The target was a reductase from Aerococcus.

Target sequence: MGLLSYLDAYKSMDDLMAEMKRIKTGKRQLYLWRDEETDNIVGIIGFDQDEEKELVLVRYSSVNPSFDQNEITYAMLTALTQEFPMYTISGSLAMSDILKGWALHEQRTMPHIIHHDEEGL

Starting binder: MELIPAEDEDKISKKAVEREFERFMSKYPDEEDEELEKLLYEVAEKFGDDWAAVAIMMGNSAGFSLEELKEFLKRFLEEFKGEDFPFAKRRKR

All structures and outcomes below are computed predictions, not measurements, and real binding may differ.

## Round 1: K11E+V54F

Binder Lys11 had hydrogen-bonded to target Arg34, and binder Val54 had rested against target Met20 and Leu30. With K11E+V54F the modelled interface deteriorated sharply, and the starting design was retained. No reliable pose emerged, perhaps because the bulky ring crowded a snug site.

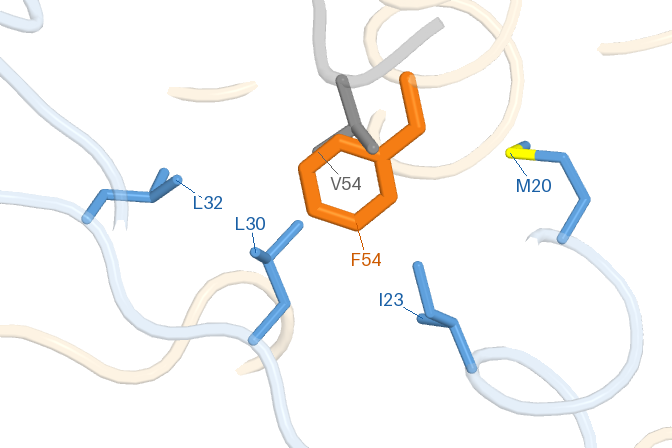
V54F near target Met20 and Leu30, with the old side chain gray, the new one orange and target residues blue. In every panel, a dashed line is a polar contact in that particular model; the text counts only contacts that most of the models share.

## Round 2: E2K+F72L+R75M

Binder Glu2 and Arg75 had formed salt bridges with target Arg34 and Asp14, while binder Phe72 covered target Met13, Leu16, Met17 and Met20. The edits were expected to hurt greatly and were dropped. Both bridges vanished and leucine fell short of Met20, so charge and packing may both have mattered.

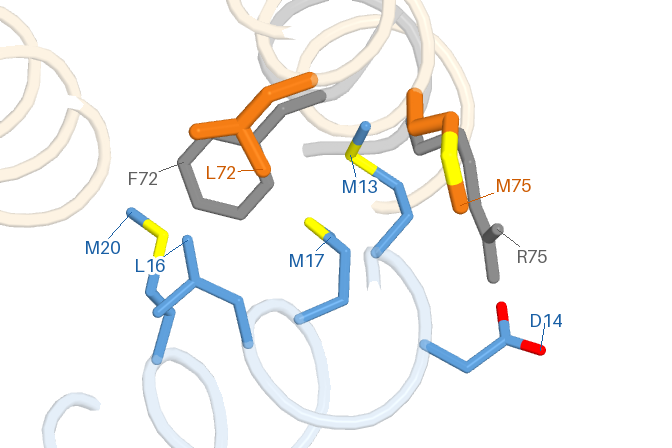
F72L+R75M beside target Met13, Asp14, Met17 and Met20.

## Round 3: P5D+F72M

Binder Pro5 had touched target Tyr31, and binder Phe72 the methionine-rich target helix. The modelled interface deteriorated. Aspartate still met Tyr31, but the new methionine missed target Met17 and Met20, suggesting that a flexible chain replaced the broad ring poorly.

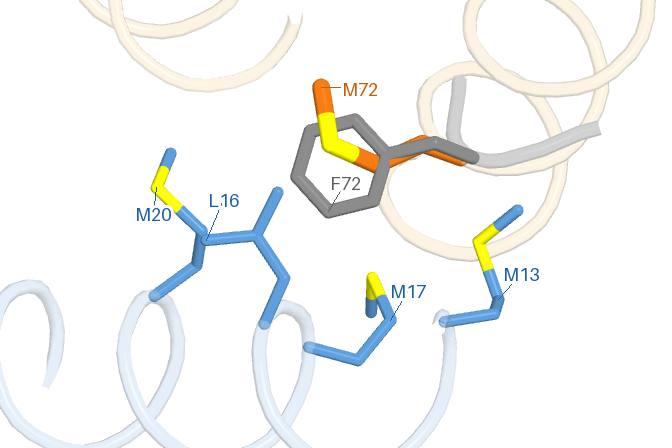
F72M beside target Met13, Leu16, Met17 and Met20.

## Round 4: E2V+F47W

Binder Glu2 had paired with target Arg34, and binder Phe47 had leaned on target Lys24. Replacing both was expected to hurt. Valine preserved the backbone hydrogen bond but not the salt bridge, and tryptophan found no lasting contact; either loss could have been responsible.

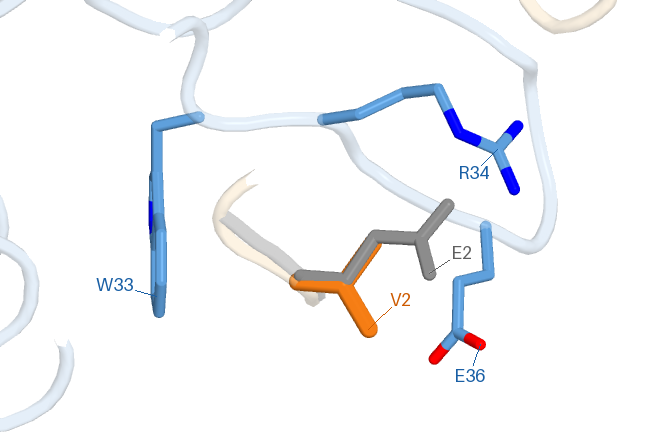
E2V near target Arg34 and Glu36.

## Round 5: L3M+F64T+F80Y

Binder Leu3 had sat among target Tyr31, Trp33, Ala79 and Leu80, while binder Phe64 and Phe80 lined the target from Ser12 to Lys24. The modelled interface deteriorated markedly. Methionine additionally reached target Ile45 and Met76, but threonine only grazed target Leu16 and tyrosine lost Lys24, which probably outweighed that gain.

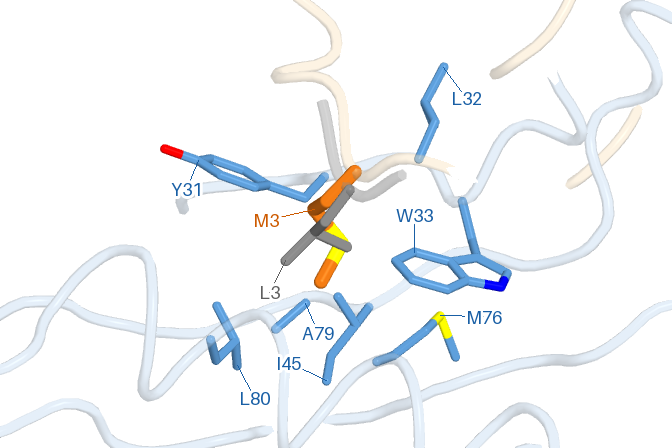
L3M among target Tyr31, Trp33, Ile45 and Met76.

## Round 6: M1N+E2V

Binder Met1 had contacted target Trp33, Asp35, Glu36 and Val42, next to the salt bridge made by binder Glu2. This pair was expected to hurt. Asparagine touched target Arg34 but gave up Val42 and the hydrogen bond to Glu36, and valine again removed the bridge, a plausible cost.

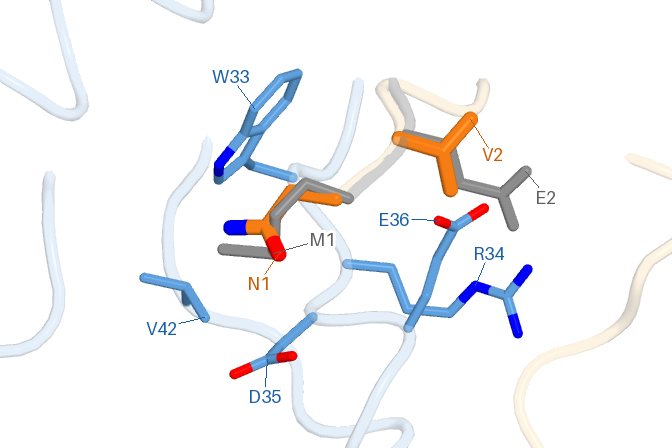
M1N+E2V beside target Trp33, Arg34 and Glu36.

## Round 7: S61A+F76V+E83I

Binder Ser61 had hydrogen-bonded to target Ser62, binder Phe76 had touched target Met20, and binder Glu83 had lacked a stable partner. The modelled interface improved, making this the best design so far. Alanine stayed against target Leu7, valine met target Met17, and isoleucine lay against target Lys21 and Lys24. Packing on the lysines' hydrocarbon stems may have helped, although no edit was tested alone.

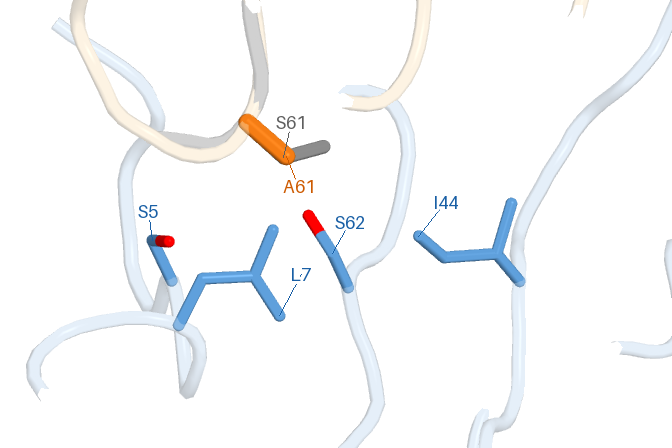
S61A near target Leu7 and Ser62.

## Round 8: I4L+E79L+F80M

Binder Ile4 had paired with the backbone of target Leu32, binder Glu79 had bridged to target Lys21, and binder Phe80 had covered target Met17, Met20 and Lys24. The combination was expected to hurt substantially. Strand pairing survived, so the likelier causes were the lost salt bridge and the new methionine reaching only Lys24.

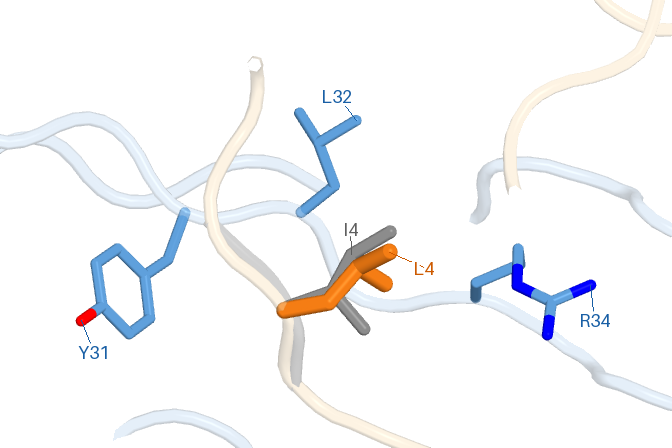
I4L beside target Tyr31, Leu32 and Arg34.

## Round 9: E2R+F72P

Binder Glu2 had complemented target Arg34, and binder Phe72 had lain across the target's methionines. The modelled interface deteriorated severely, leaving no dependable pose. Proline probably disrupted the binder helix, while arginine would have faced a like charge.

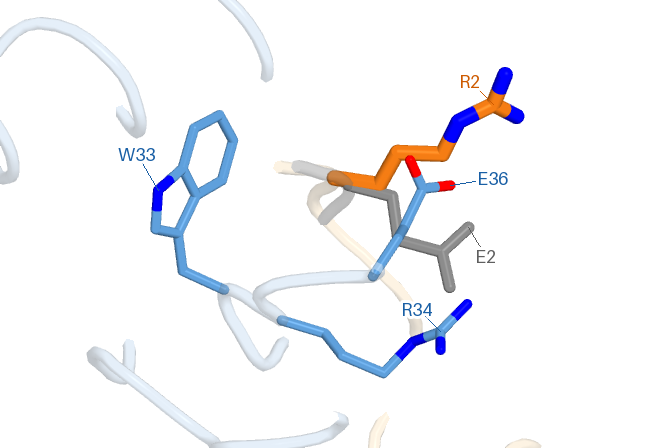
E2R near target Arg34 and Glu36.

## Round 10: I4L+S13D+M58R

Binder Ile4 had paired with target Leu32, binder Ser13 had brushed target Asp39, and binder Met58 had nestled against target Leu16, Met20 and Tyr60. These edits were expected to hurt greatly. The binder could not be placed reliably, plausibly because arginine brought charge into a hydrophobic site.

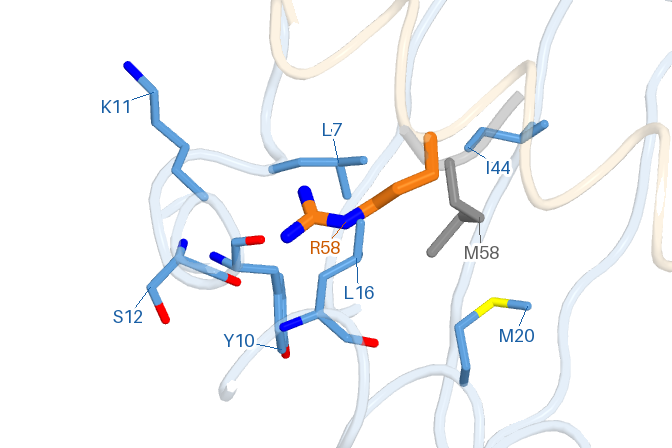
M58R laid onto the earlier design's pose, near target Leu16, Met20 and Ile44.

## Round 11: M1N+E20V+F80M

Binder Met1 had lain along target Trp33 to Glu36, binder Glu20 had grazed target Ile41, and binder Phe80 had covered target Met17, Met20 and Lys24. The modelled interface was about as good as before, and the edits were not kept. Valine settled onto Ile41, methionine preserved the ring's contacts and asparagine retained only Trp33, so gains and losses may have cancelled.

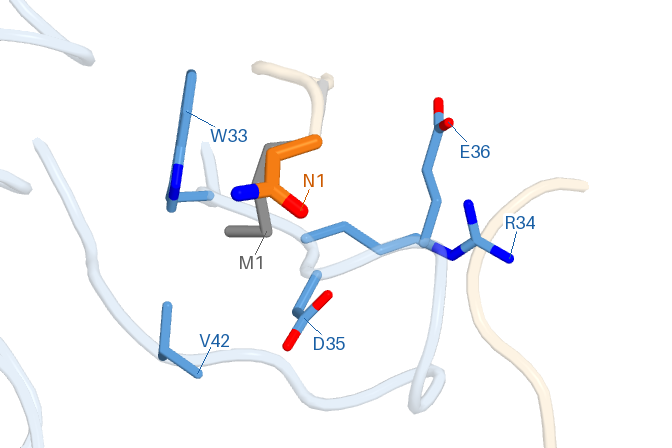
M1N near target Trp33, Asp35 and Val42.

## Round 12: M1N+I4Q

Binder Met1 and Ile4 had both held the target strand around Trp33. The modelled interface deteriorated sharply. Both replacements made only glancing contact, and backbone pairing disappeared at binder positions 2 and 4. Because other M1N variants kept that pairing, glutamine was the likelier cause.

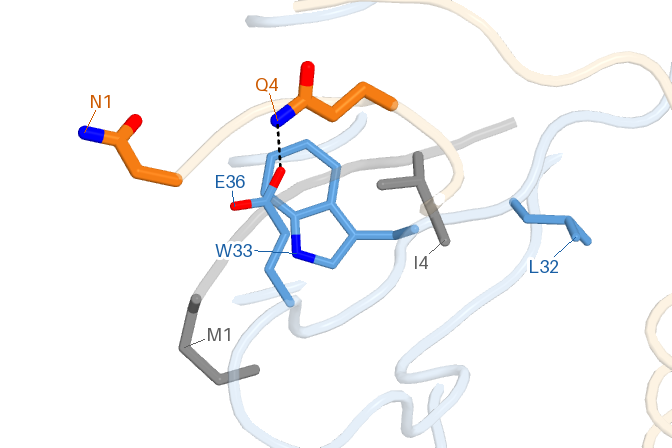
M1N+I4Q near target Leu32, Trp33 and Glu36, with the old binder laid onto the new pose.

## Round 13: A62T+F72R+E79D

Binder Ala62 had skimmed target Leu7 and Leu16, binder Phe72 had covered the target's methionines, and binder Glu79 had bridged to target Lys21. The set was expected to hurt severely. No trustworthy pose remained, with arginine on a hydrophobic surface the leading suspect.

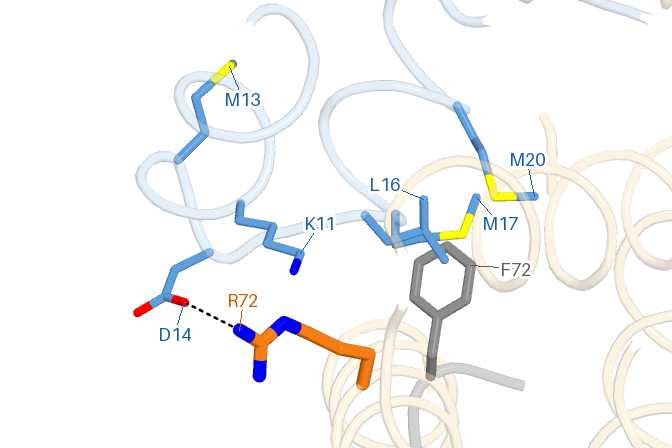
F72R near target Met13, Leu16, Met17 and Met20.

## Round 14: L3Y+E20L+E79L

Binder Leu3 had filled the pocket by target Tyr31 and Trp33, while binder Glu20 grazed target Ile41 and binder Glu79 paired with target Lys21. The modelled interface deteriorated greatly. The pose shifted, the salt bridge was lost and tyrosine merely brushed the target strand, suggesting that its ring did not fit the pocket.

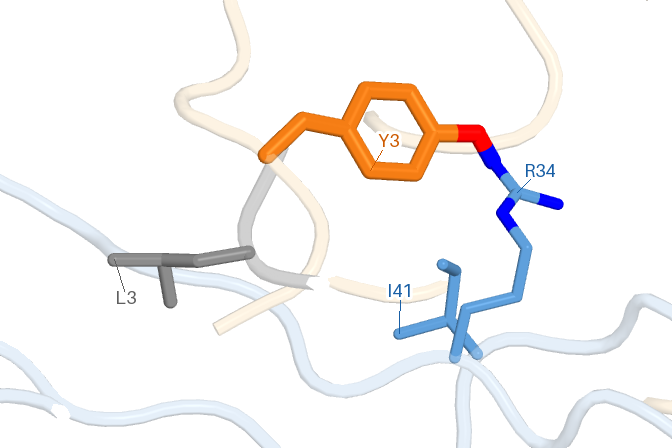
L3Y with target Arg34 and Ile41, the old binder laid onto the new pose.

## Round 15: K27I+M58L+F72A

Binder Met58 and Phe72 had shared target Leu16 and Met20, whereas binder Lys27 had no persistent contact. The edits were expected to hurt considerably. Isoleucine stayed unengaged, leucine reached only Leu16 and alanine only target Met13, probably leaving the hydrophobic centre underfilled.

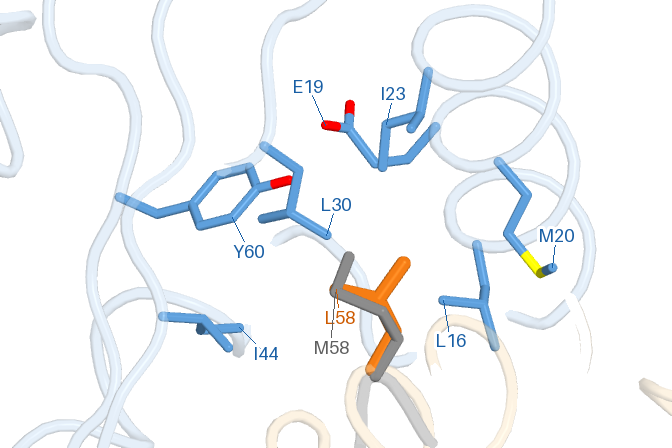
M58L among target Leu16, Met20 and Tyr60.

## Round 16: A6V+E20V+F80M

Binder Ala6 had touched target Leu30 and Leu32, binder Glu20 had barely reached target Ile41, and binder Phe80 had covered target Met17, Met20 and Lys24. The modelled interface improved, and all three edits were carried forward. Binder Val6 and Met80 kept those partners, Val20 engaged Ile41, and binder Asp8 gained a salt bridge to target Lys24. The contrast with round 11 pointed to fuller packing by Val6, though that round also included M1N.

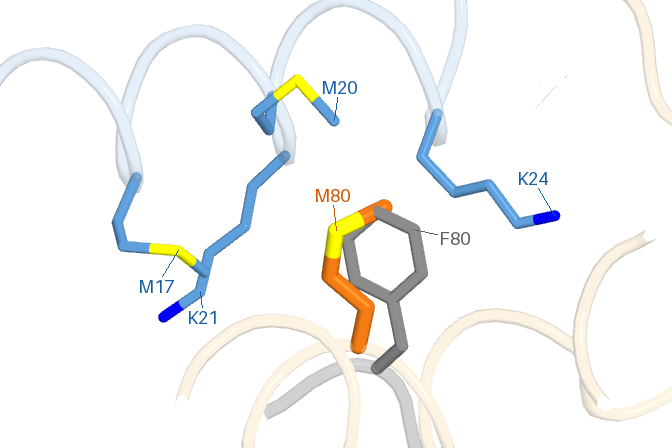
F80M beside target Met17, Met20 and Lys24.

## Round 17: V6L+R23S

Binder Val6 had contacted target Leu30 and Leu32, and binder Arg23 had hydrogen-bonded to target Asn40 and Ile41. The pair was expected to make little difference and was not adopted. Leucine lost Leu32 and serine lost those bonds, but binder Arg19 bonded to Asn40, perhaps compensating.

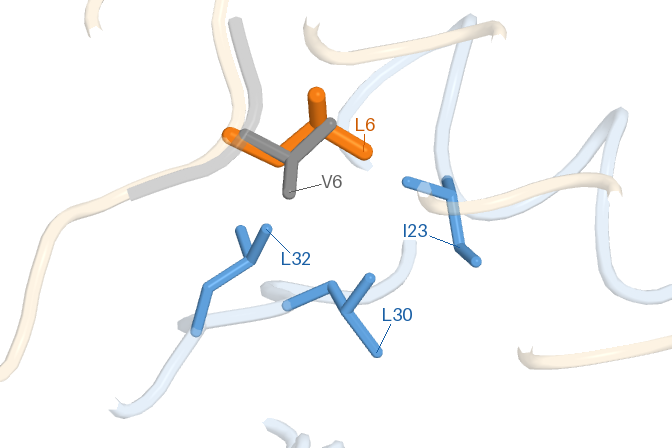
V6L near target Ile23, Leu30 and Leu32.

## Round 18: M1N+V54A

Binder Met1 had spanned target Trp33 to Glu36 and Val42, and binder Val54 had touched target Met20 and Leu30. The edits were expected to help, giving a new best design so far. Asparagine kept Trp33 and hydrogen-bonded to the Glu36 backbone, while alanine scarcely touched the target. These local contacts did not explain the gain, although new polar links from binder Arg19 and Arg23 to target Asp39 and Ser66 may have contributed.

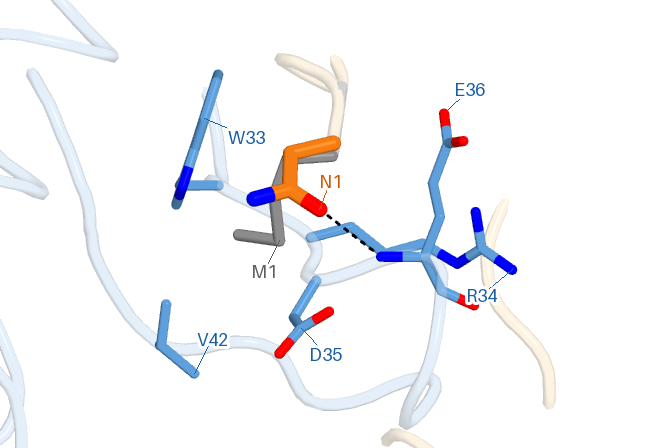
M1N beside target Trp33 and Glu36.

## Round 19: W51F+M58W+F72Y

Binder Trp51, Met58 and Phe72 had converged on target Met20. The modelled interface deteriorated markedly, and the edits were discarded. Tyrosine kept the old contacts, but phenylalanine lost target Ile23, and the new tryptophan traded target Met20 and Leu30 for Leu7 and Tyr10, perhaps being too bulky for the original site.

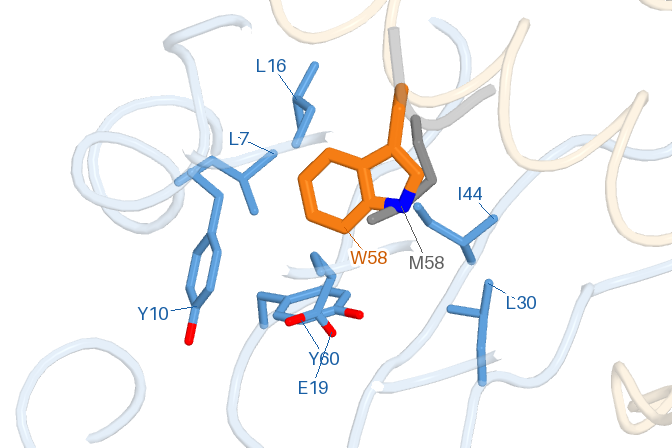
M58W among target Leu7, Tyr10, Leu16 and Tyr60.

## The final design and what the predictions favored

The best design overall came from round 18 and carried M1N+A6V+E20V+V54A+S61A+F76V+F80M+E83I. Its modelled interface was confidently predicted and greatly improved over the start.

Final binder: NELIPVEDEDKISKKAVERVFERFMSKYPDEEDEELEKLLYEVAEKFGDDWAAAAIMMGNAAGFSLEELKEFLKRVLEEMKGIDFPFAKRRKR

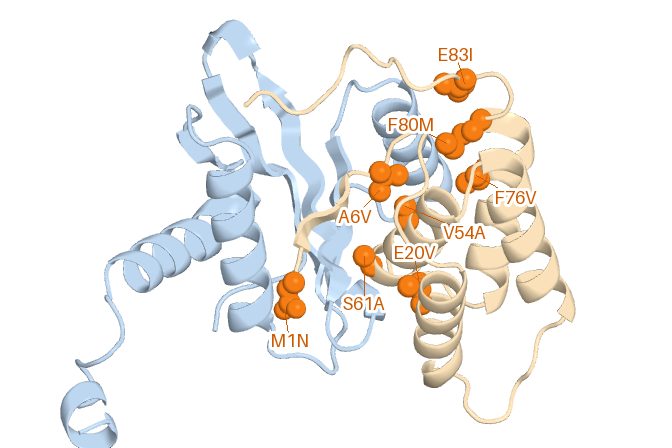
The final complex, with the target pale blue, the binder pale orange and side chains that differ from the start as orange spheres.

The predictions favored a binder strand paired with the backbone of target Leu30, Leu32 and Arg34. On the binder, this meant glutamate at position 2 to complement Arg34, leucine at 3 for the pocket, and branched hydrophobic residues at 4 and 6.

They also favored hydrophobic cover for the target helix from Met13 to Lys24, supplied by binder Trp51, Phe64 and Phe72 around a flexible Met58. At its edge, binder Arg75 and Glu79 matched target Asp14 and Lys21. Nonpolar residues at binder positions 20 and 83 and a small one at 54 accompanied improvements, though only alongside other edits.

Disfavored designs put charge at binder positions 58 or 72, otherwise replaced Phe72, placed rings at 3, 54 or 58, made position 4 polar, or removed the salt bridges at 2, 75 or 79. Since edits always came in groups, each of these preferences remained an inference.